# Shaping a minibinder to calmodulin

Methionine is the signature residue of calmodulin's binding surface, where its flexible, nonpolar side chain lines a groove bordered by acidic residues. Here the partner for this calcium sensor is a 73-residue minibinder with three helices.

Target sequence: MADTLSEEQISEFKEAFSLFDKDGDGTITTKELGTVMRSLGQNPTEAELQDMINEVDADGNGTIDFPEFLTMMARKMRDTDSEEEIKEAFKVFDRDNNGFISAAELRHVMTNLGEKLGEKEVDEMIREADIDGDGQINYEEFVKMMLAK

Starting binder: PLPRYETREEQIVALVRFYGLRFFFYRELRRGNRAAVEEYFERALVVVVRSGNPRLRARHREMRRDYRRFLAQ

Predicted complex (target, then binder):
């Protein structure tokens, strides 16, 4: 977990955390979690924040220590990194450079990989992603669909 | 020893392949298709092994927990 964060990232997280650790006791409130994350350039949804709070605040005391915060951030940064890496791969194949990939282009990308998905599997993914049925797929949303459970 | 994904391009290929297989794993899990669930689980494991990527290993462990729960039903 912590091995995925640089010393510079950990220092940056500690600075942000310390702004809200008013008593200097090494904790922040769960109400402040979203504000701390946003100060670090993150944009968690309310659902994400609630999930994180539910995992940490099992005894209902409303506080989070720095080790817990660091663990949550490492997990969050890991997921964000994967999303960005995959988007960059699709961006290489976005011939129009407009944030959209045609169904044909997406098929090409997905079938061009080594142990590739079959053509039928790719067609099924594209059908689920092309909500409007217009043959244009927002690859940012496609990547979010791929990463979802 | 299996070939590894060493370059940045190869690591991205591994990510795309893994998450594509994971997408179908969970879809077939919801459908209750045991044979398809097993197939996608095993294909995803091959990618994890070849990648050596600890993030993919962690995601595959999550898949394994969900697969065990599915089999217990």
């Amino acid at each position: 977990m912590a091995d995925t964060l640089s010393e510079e990232q950990i220092s940056e997280f500690k600075e942000a955390f310390s702004l809200f650790d008013k008593d200097g006791d090494g904790t922040i409130t769960t109400k402040e979690l979203g504000t701390v994350m946003r100060s670090l350039g993150q944009n968690p949804t309310e659902a994400e924040l609630q999930d994180m709070i539910n995992e940490v605040d099992a005894d209902g005391n409303g506080t989070i220590d720095f080790p817990e915060f660091l663990t949550m951030m490492a997990r969050k940064m890991r997921d964000t990194d994967s999303e960005e890496e995959i988007k960059e791969a699709f961006k290489v194949f976005d011939r129009d450079n407009n944030g959209f990939i045609s169904a044909a282009e997406l098929r090409h990308v997905m079938t061009n990989l080594g142990e590739k998905l079959g053509e039928k599997e790719v067609d099924e993914m594209i059908r689920e992603a092309d909500i409007d049925g217009d043959g244009q797929i927002n690859y940012e949303e496609f990547v979010k669909m791929m990463l979802a459970k | 020893p299996l070939p590894r994904y060493e370059t940045r391009e190869e690591q991205i290929v591994a990510l795309v392949r893994f998450y594509g297989l994971r997408f179908f794993f969970y879809r077939e899990l919801r459908r209750g298709n045991r044979a398809a669930v097993e197939e996608y689980f095993e294909r995803a494991l091959v990618v994890v092994v070849r990648s050596g990527n600890p993030r993919l290993r962690a995601r595959h462990r999550e898949m394994r927990r969900d697969y065990r729960r599915f089999l217990a039903q």

Binder helix 1 lies along the groove, helix 2 meets the rim near target E115 and E121, and helix 3 faces the stretch around target R78 and S82. Every structure and binding change below comes from a computer model's assessment of the interface, with nothing measured. Each trial makes one or more replacements in the parent, meaning the best binder so far.

## The far end of helix 1

Trial 1 combines R8N and F23E in helix 1 with V47A in helix 2, and is predicted to impair binding severely. The variant cannot be placed reliably, so only the old contacts offer clues. Binder R8 and V47 contribute little or no contact, whereas F23 rests against target M125, E128 and M145. A carboxylate between methionines and beside another acid is the likeliest problem, though it is not tested alone.

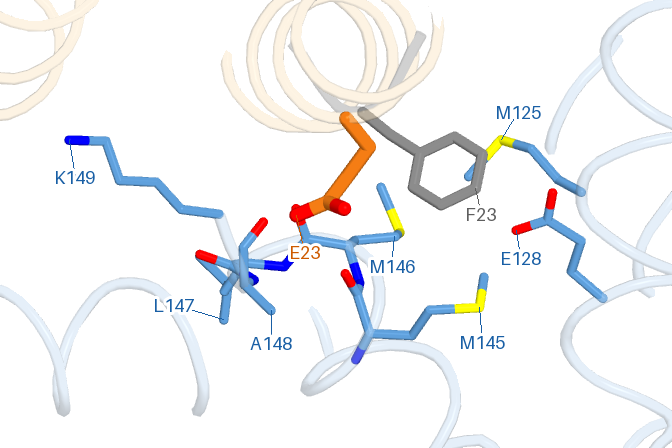
F23E overlaid on the parent's pose near target M125, E128 and M145, with the old side chain gray, the new one orange and target residues blue. Each close-up shows one of several predicted models, with close polar atoms joined by dashes; a bond that most other predictions lack is treated as absent in the text.

Trial 2, R30I in helix 1, is computed to be unfavorable. The binder's arginine hydrogen-bonds to the backbone of K149, the target's last residue. Isoleucine has no side-chain donor, which may explain why the model no longer finds a convincing pose.

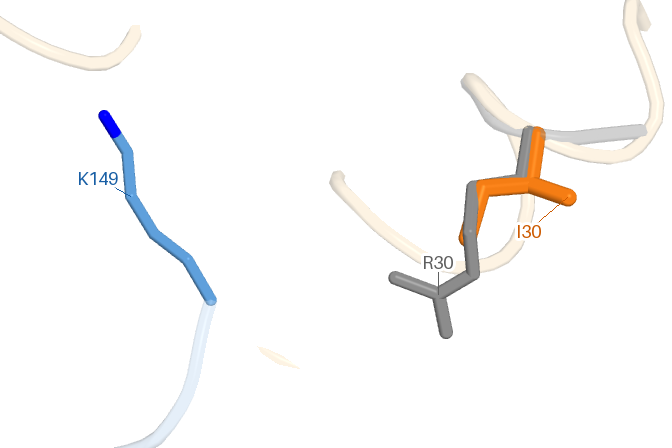
R30I overlaid on the parent's pose beside target K149.

Trial 3 pairs R22Y with F23V, both in helix 1, and is predicted to impair binding. Again the pose is uncertain. Binder R22 donates hydrogen bonds to the backbone of target L147 and A148, which tyrosine would struggle to reproduce, and valine has less reach toward the methionines than F23. Either loss could be responsible.

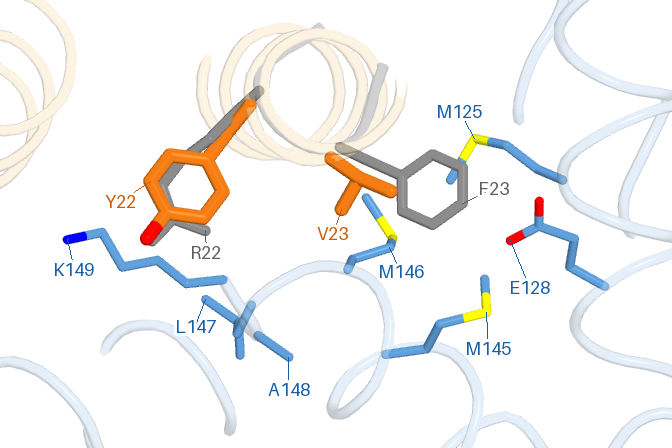
R22Y and F23V overlaid on the parent's pose near target M125, M145, L147 and A148.

## Helix 3 and the target's tail

Trial 4 makes L15M in helix 1 and R55E in helix 3, with essentially no change in predicted binding, so the parent stays. Methionine covers target E85 and I86 as leucine does. Binder position 55 trades a salt bridge with target E85 and packing against R78 for a hydrogen bond to S82, suggesting that this salt bridge is dispensable here.

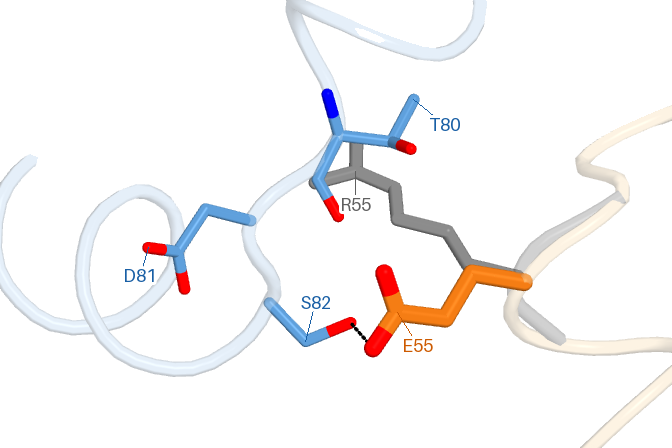
R55E near target D81 and S82, with the parent overlaid on the new pose.

In trial 5, Y26L in helix 1 is computed to be unfavorable. The binder's tyrosine lies against target K149, and the leucine variant has no dependable pose. A broad ring probably supports the lysine's long side chain better than a short, branched group.

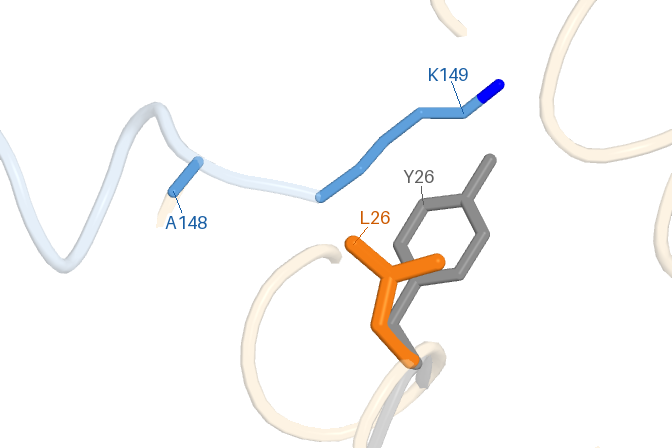
Y26L overlaid on the parent's pose beside target A148 and K149.

Trial 6, R59H in helix 3, is predicted to improve binding and becomes the parent. The salt bridge to target D79 gives way to packing against R78 and a hydrogen bond to S82. A compact polar ring seems to suit this spot better than a long cation. Elsewhere, binder R17 gains hydrogen bonds to the backbone of target N112 and L113 while helix 1 loses some packing, so the benefit may not be purely local.

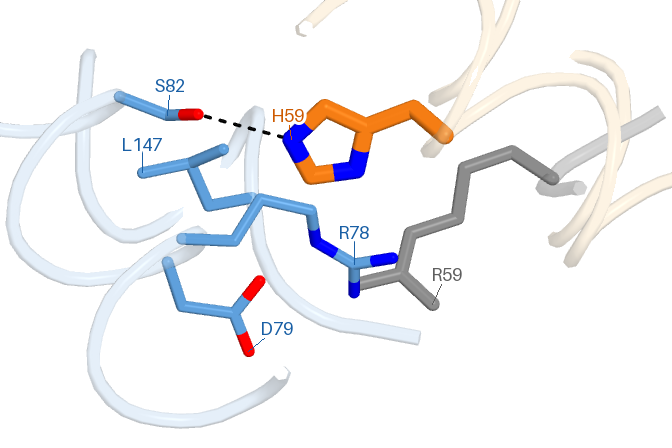
R59H among target R78, D79 and S82.

## The loop around target L113

Trial 7 brings together E10H, R17I and Y26A in helix 1, and is computed to be unfavorable. No reliable pose emerges. Binder E10 only grazes target L113, but isoleucine cannot supply R17's hydrogen bonds to the target loop, and alanine removes the ring that supports target K149. Both are plausible causes.

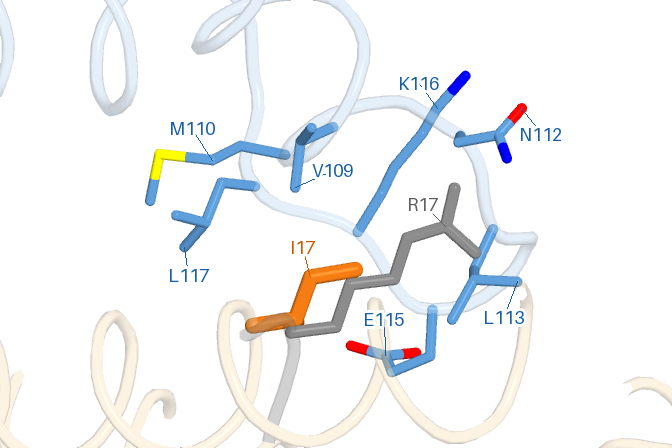
R17I beside target N112, L113 and K116.

Trial 8, V46I in helix 2, leaves predicted binding about where it is and is not kept. Both side chains rest against target E115, so the extra carbon finds no new partner.

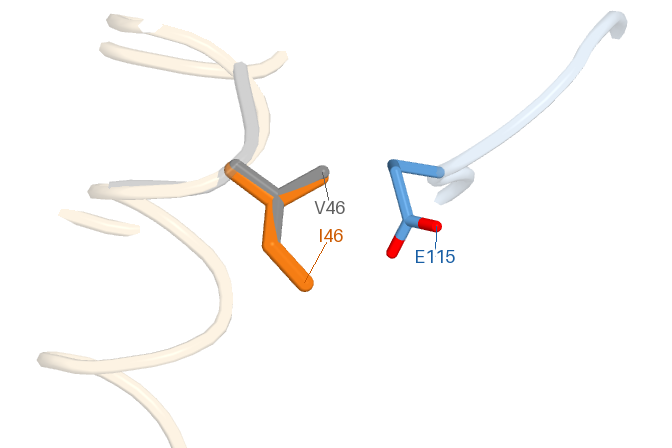
V46I next to target E115.

With R17Q in helix 1, trial 9 is predicted to improve binding, giving a new parent. Glutamine gives up arginine's packing on the target loop but keeps the hydrogen bonds to the N112 and L113 backbone and adds one to M110. Binder E10 also settles against target L113. A shorter, neutral amide, able to both donate and accept, appears to match this exposed backbone better.

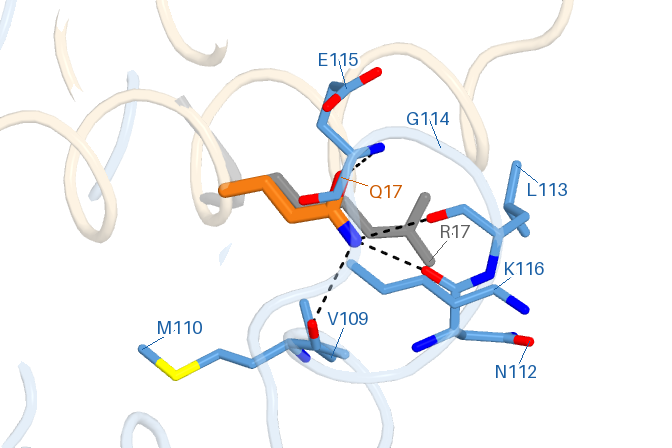
R17Q beside target M110, N112 and L113.

## The patch around target M125

Trial 10 combines Y5L, in the binder's opening loop, with F24Y in helix 1, and is computed to be unfavorable. Position 5 loses its faint touch on target G114 and E115, and binder V47 leaves E115. Y24 keeps the packing on target L117, E121 and M125 and adds hydrogen bonds to the backbone, so the contacts do not readily explain the decline. Burying a hydroxyl may cost more than those bonds return.

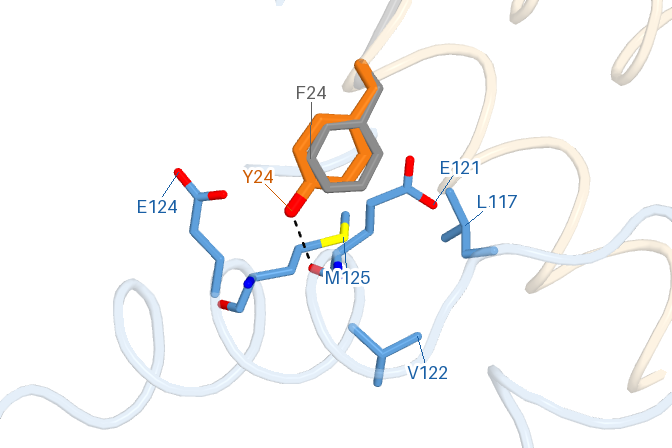
F24Y against target L117, E121 and M125.

Trial 11 makes G20A and F23Y in helix 1 and V47I in helix 2. The set is predicted to improve binding, and all three are carried forward. Alanine packs against target L117 and M125, which glycine hardly reaches, and is generally the better helix former. Y23 retains the methionine contacts while hydrogen-bonding to target E128, and I47 stays against target E115. The added methyl and hydroxyl both look useful, but their shares cannot be separated.

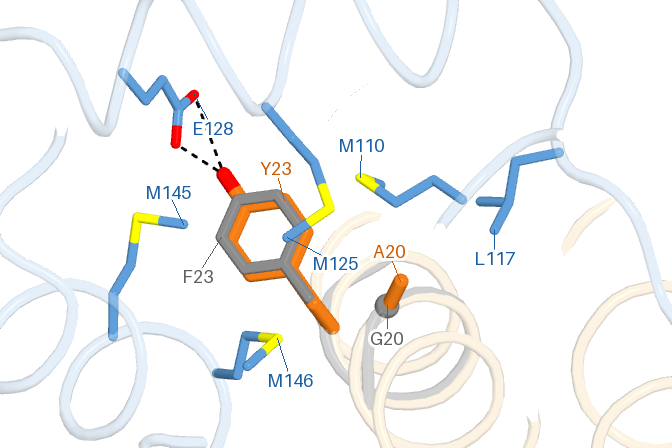
G20A and F23Y near target L117, M125, E128 and M145.

Trial 12, R43I in helix 2 with P54Q in helix 3, is predicted to impair binding. Binder R43 forms a salt bridge with target E121 and a hydrogen bond to the K116 backbone, whereas isoleucine merely brushes K116. Binder Q17 also loses some of its hydrogen bonds to the loop. Position 54 has almost no contact either way, making the lost arginine the stronger suspect.

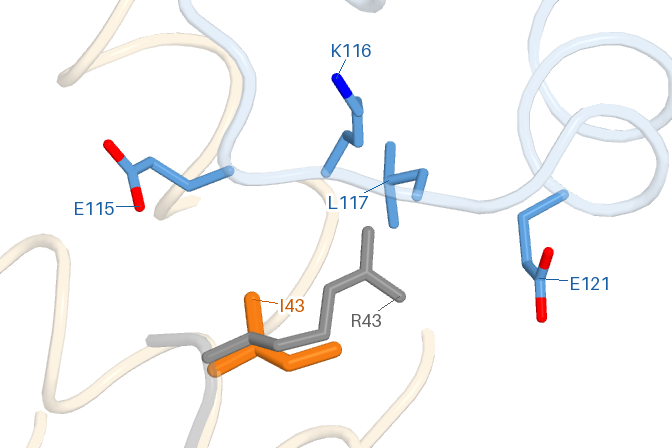
R43I near target K116 and E121.

## Target I86 and the surrounding rim

In trial 13, Y19H in helix 1 and L56E in helix 3 are together computed to be favorable, and this variant takes over as parent. Histidine stays against target I86 and M146 but drops tyrosine's contacts with S82 and L147, while binder V13 gains packing on target V109. Position 56 has no lasting target contact before or after. The smaller ring might let helix 1 seat better, but the contacts leave the gain largely unexplained.

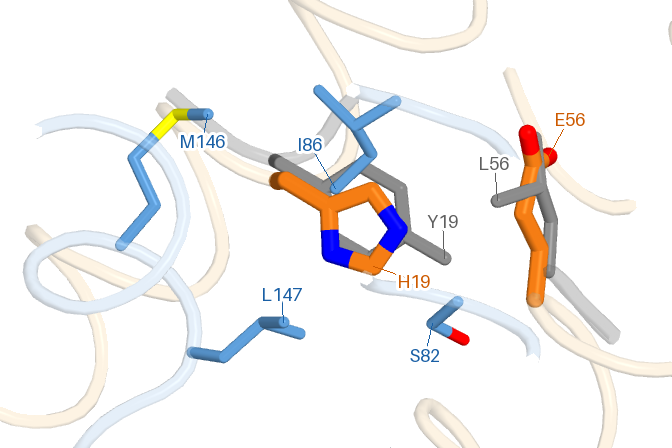
Y19H and L56E, with target S82, I86, M146 and L147.

Trial 14, R69N in helix 3, is computed to be roughly neutral, and the parent is retained. The salt bridge to target E55 disappears with nothing in its place. That peripheral ion pair seems to contribute little.

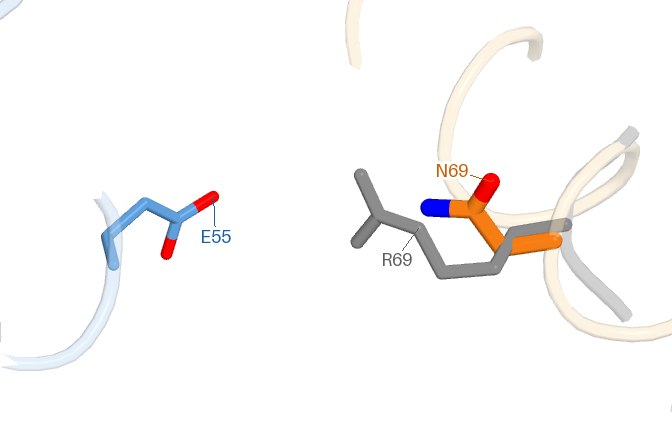
R69N near target E55.

Trial 15 pairs R55M with H59A in helix 3 and is predicted to impair binding sharply. Methionine lies against target D81 and S82 but cannot form the E85 salt bridge, and alanine loses histidine's hold on R78 and S82. Binder E39 and E62 also end up near like charges, target E121 and D79 respectively. Since trial 4 tolerates losing R55, suspicion falls mainly on H59A, although the parents differ.

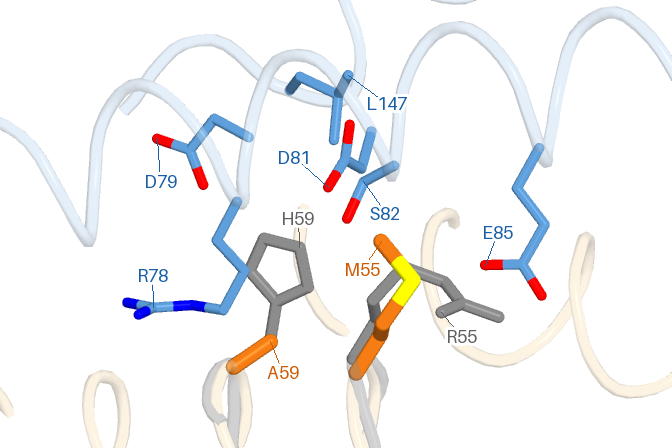
R55M and H59A near target R78, D81, S82 and E85.

Trial 16 makes Q17L and F24L in helix 1 and H59R in helix 3, a combination computed to be unfavorable. Binder L17 packs against target M110, L113 and K116 but forfeits glutamine's hydrogen bonds, and L24 no longer reaches target L117. R59 restores the salt bridge to target D79 and still bonds to S82, yet lacks the packing on R78. The result agrees with trials 6 and 9 without singling out a cause.

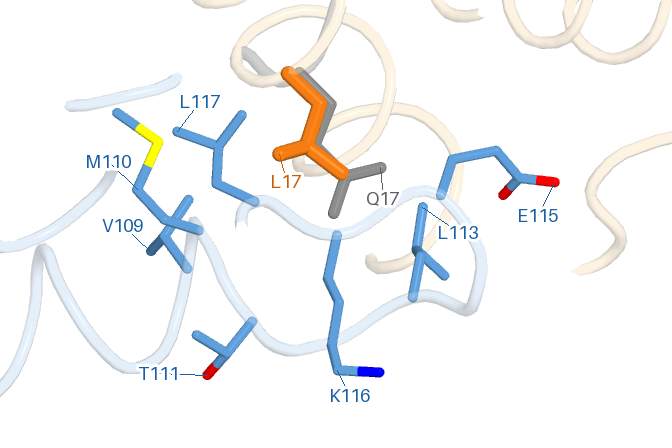
Q17L beside target M110, L113 and K116.

For trial 17, H19K in helix 1, the prediction is a large impairment of binding. Lysine keeps contact with target M146 but loses I86, and the pose shifts. Binder I12, L15 and V16 come away from target F93, I86 and F90, respectively, and a new salt bridge from binder R8 to target E88 does not compensate. This nonpolar recess apparently accepts a tyrosine or histidine ring far more readily than a flexible, charged chain.

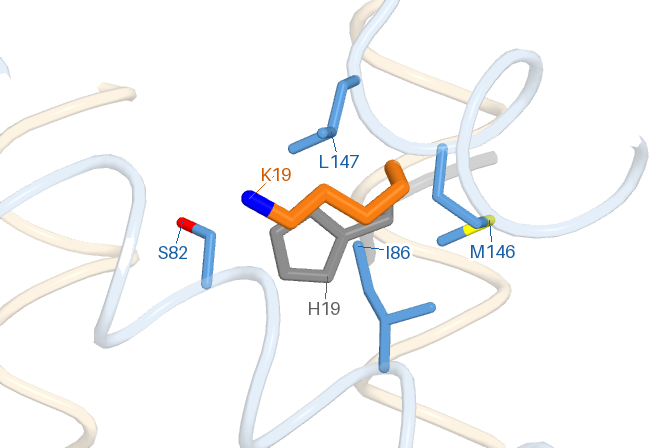
H19K near target I86 and M146.

Trial 18 combines R30L in helix 1 with H59Q and R69H in helix 3, and is computed to be strongly unfavorable. Leucine loses the hydrogen bond to target K149, and binder R22 lets go of the target's M146 and L147 backbone. Glutamine only skims the target R78 and S82 site, so polarity alone seems insufficient there. The salt bridge to target E55 also goes, but trial 14 suggests that matters least.

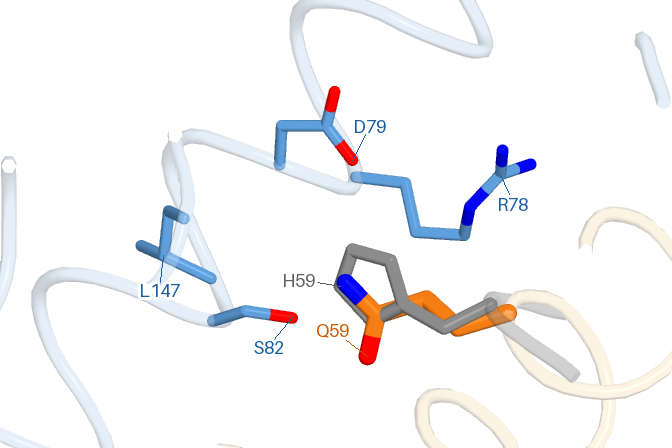
H59Q near target R78, D79 and S82.

Trial 19 makes Y5Q in the opening loop, A20Q in helix 1 and R43M in helix 2, and is predicted to impair binding greatly. Position 5 has little contact to lose. Q20 adds packing on target M110 but pushes a larger, polar group into a nonpolar space, and binder Q17 loses hydrogen bonds to target V109 and N112. M43 rests on target K116 without arginine's hydrogen bond or its salt bridge to E121. Crowding and lost polar contacts could both contribute.

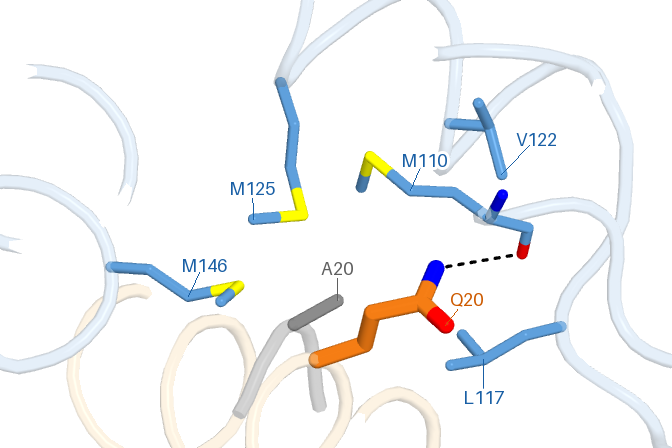
A20Q among target M110, L117 and M125.

## The whole interface

The best design is the one from trial 13, carrying R17Q, Y19H, G20A, F23Y, V47I, L56E and R59H. Its interface is modelled with confidence, and it is predicted to bind much better than the start.

Final binder: PLPRYETREEQIVALVQFHALRYFFYRELRRGNRAAVEEYFERALVIVVRSGNPRERAHHREMRRDYRRFLAQ

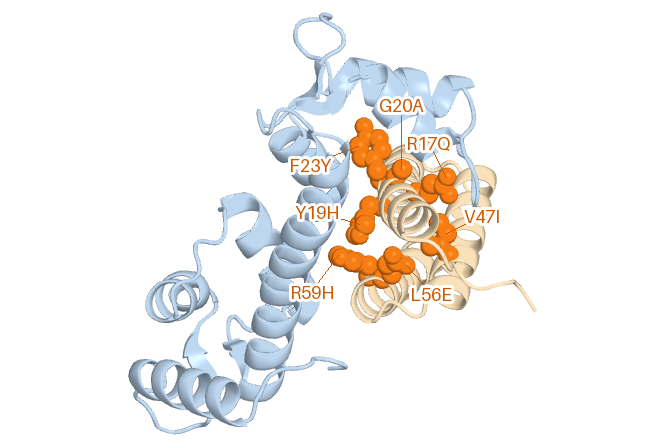
The final complex, with the target pale blue, the binder pale orange and side chains that differ from the start as orange spheres.

The predictions favor a largely nonpolar helix 1 in calmodulin's groove. Binder I12, V13, L15 and V16 cover the region around target I86, F90, F93 and V109. Further along, the preferred set is a ring at binder position 19, alanine at 20, tyrosine at 23 reaching target E128, and phenylalanine at 24. Much of the evidence for these comes from combined replacements.

Around that core, the predictions favor polar groups that fit their partners closely: glutamine at binder position 17 for the target loop's backbone, histidine at 59 for target R78 and S82, and arginine at 43 for target K116 and E121. The target's tail is held by binder arginines at 22 and 30 and an aromatic ring at 26. Salt bridges from binder positions 55 and 69 appear more expendable.

The changes to avoid, by these predictions, are charges at binder positions 19 and 23, a bulky polar group at 20, loss of the rings at 26 and 59, and nonpolar side chains in place of the hydrogen-bond donors at 17, 30 and 43.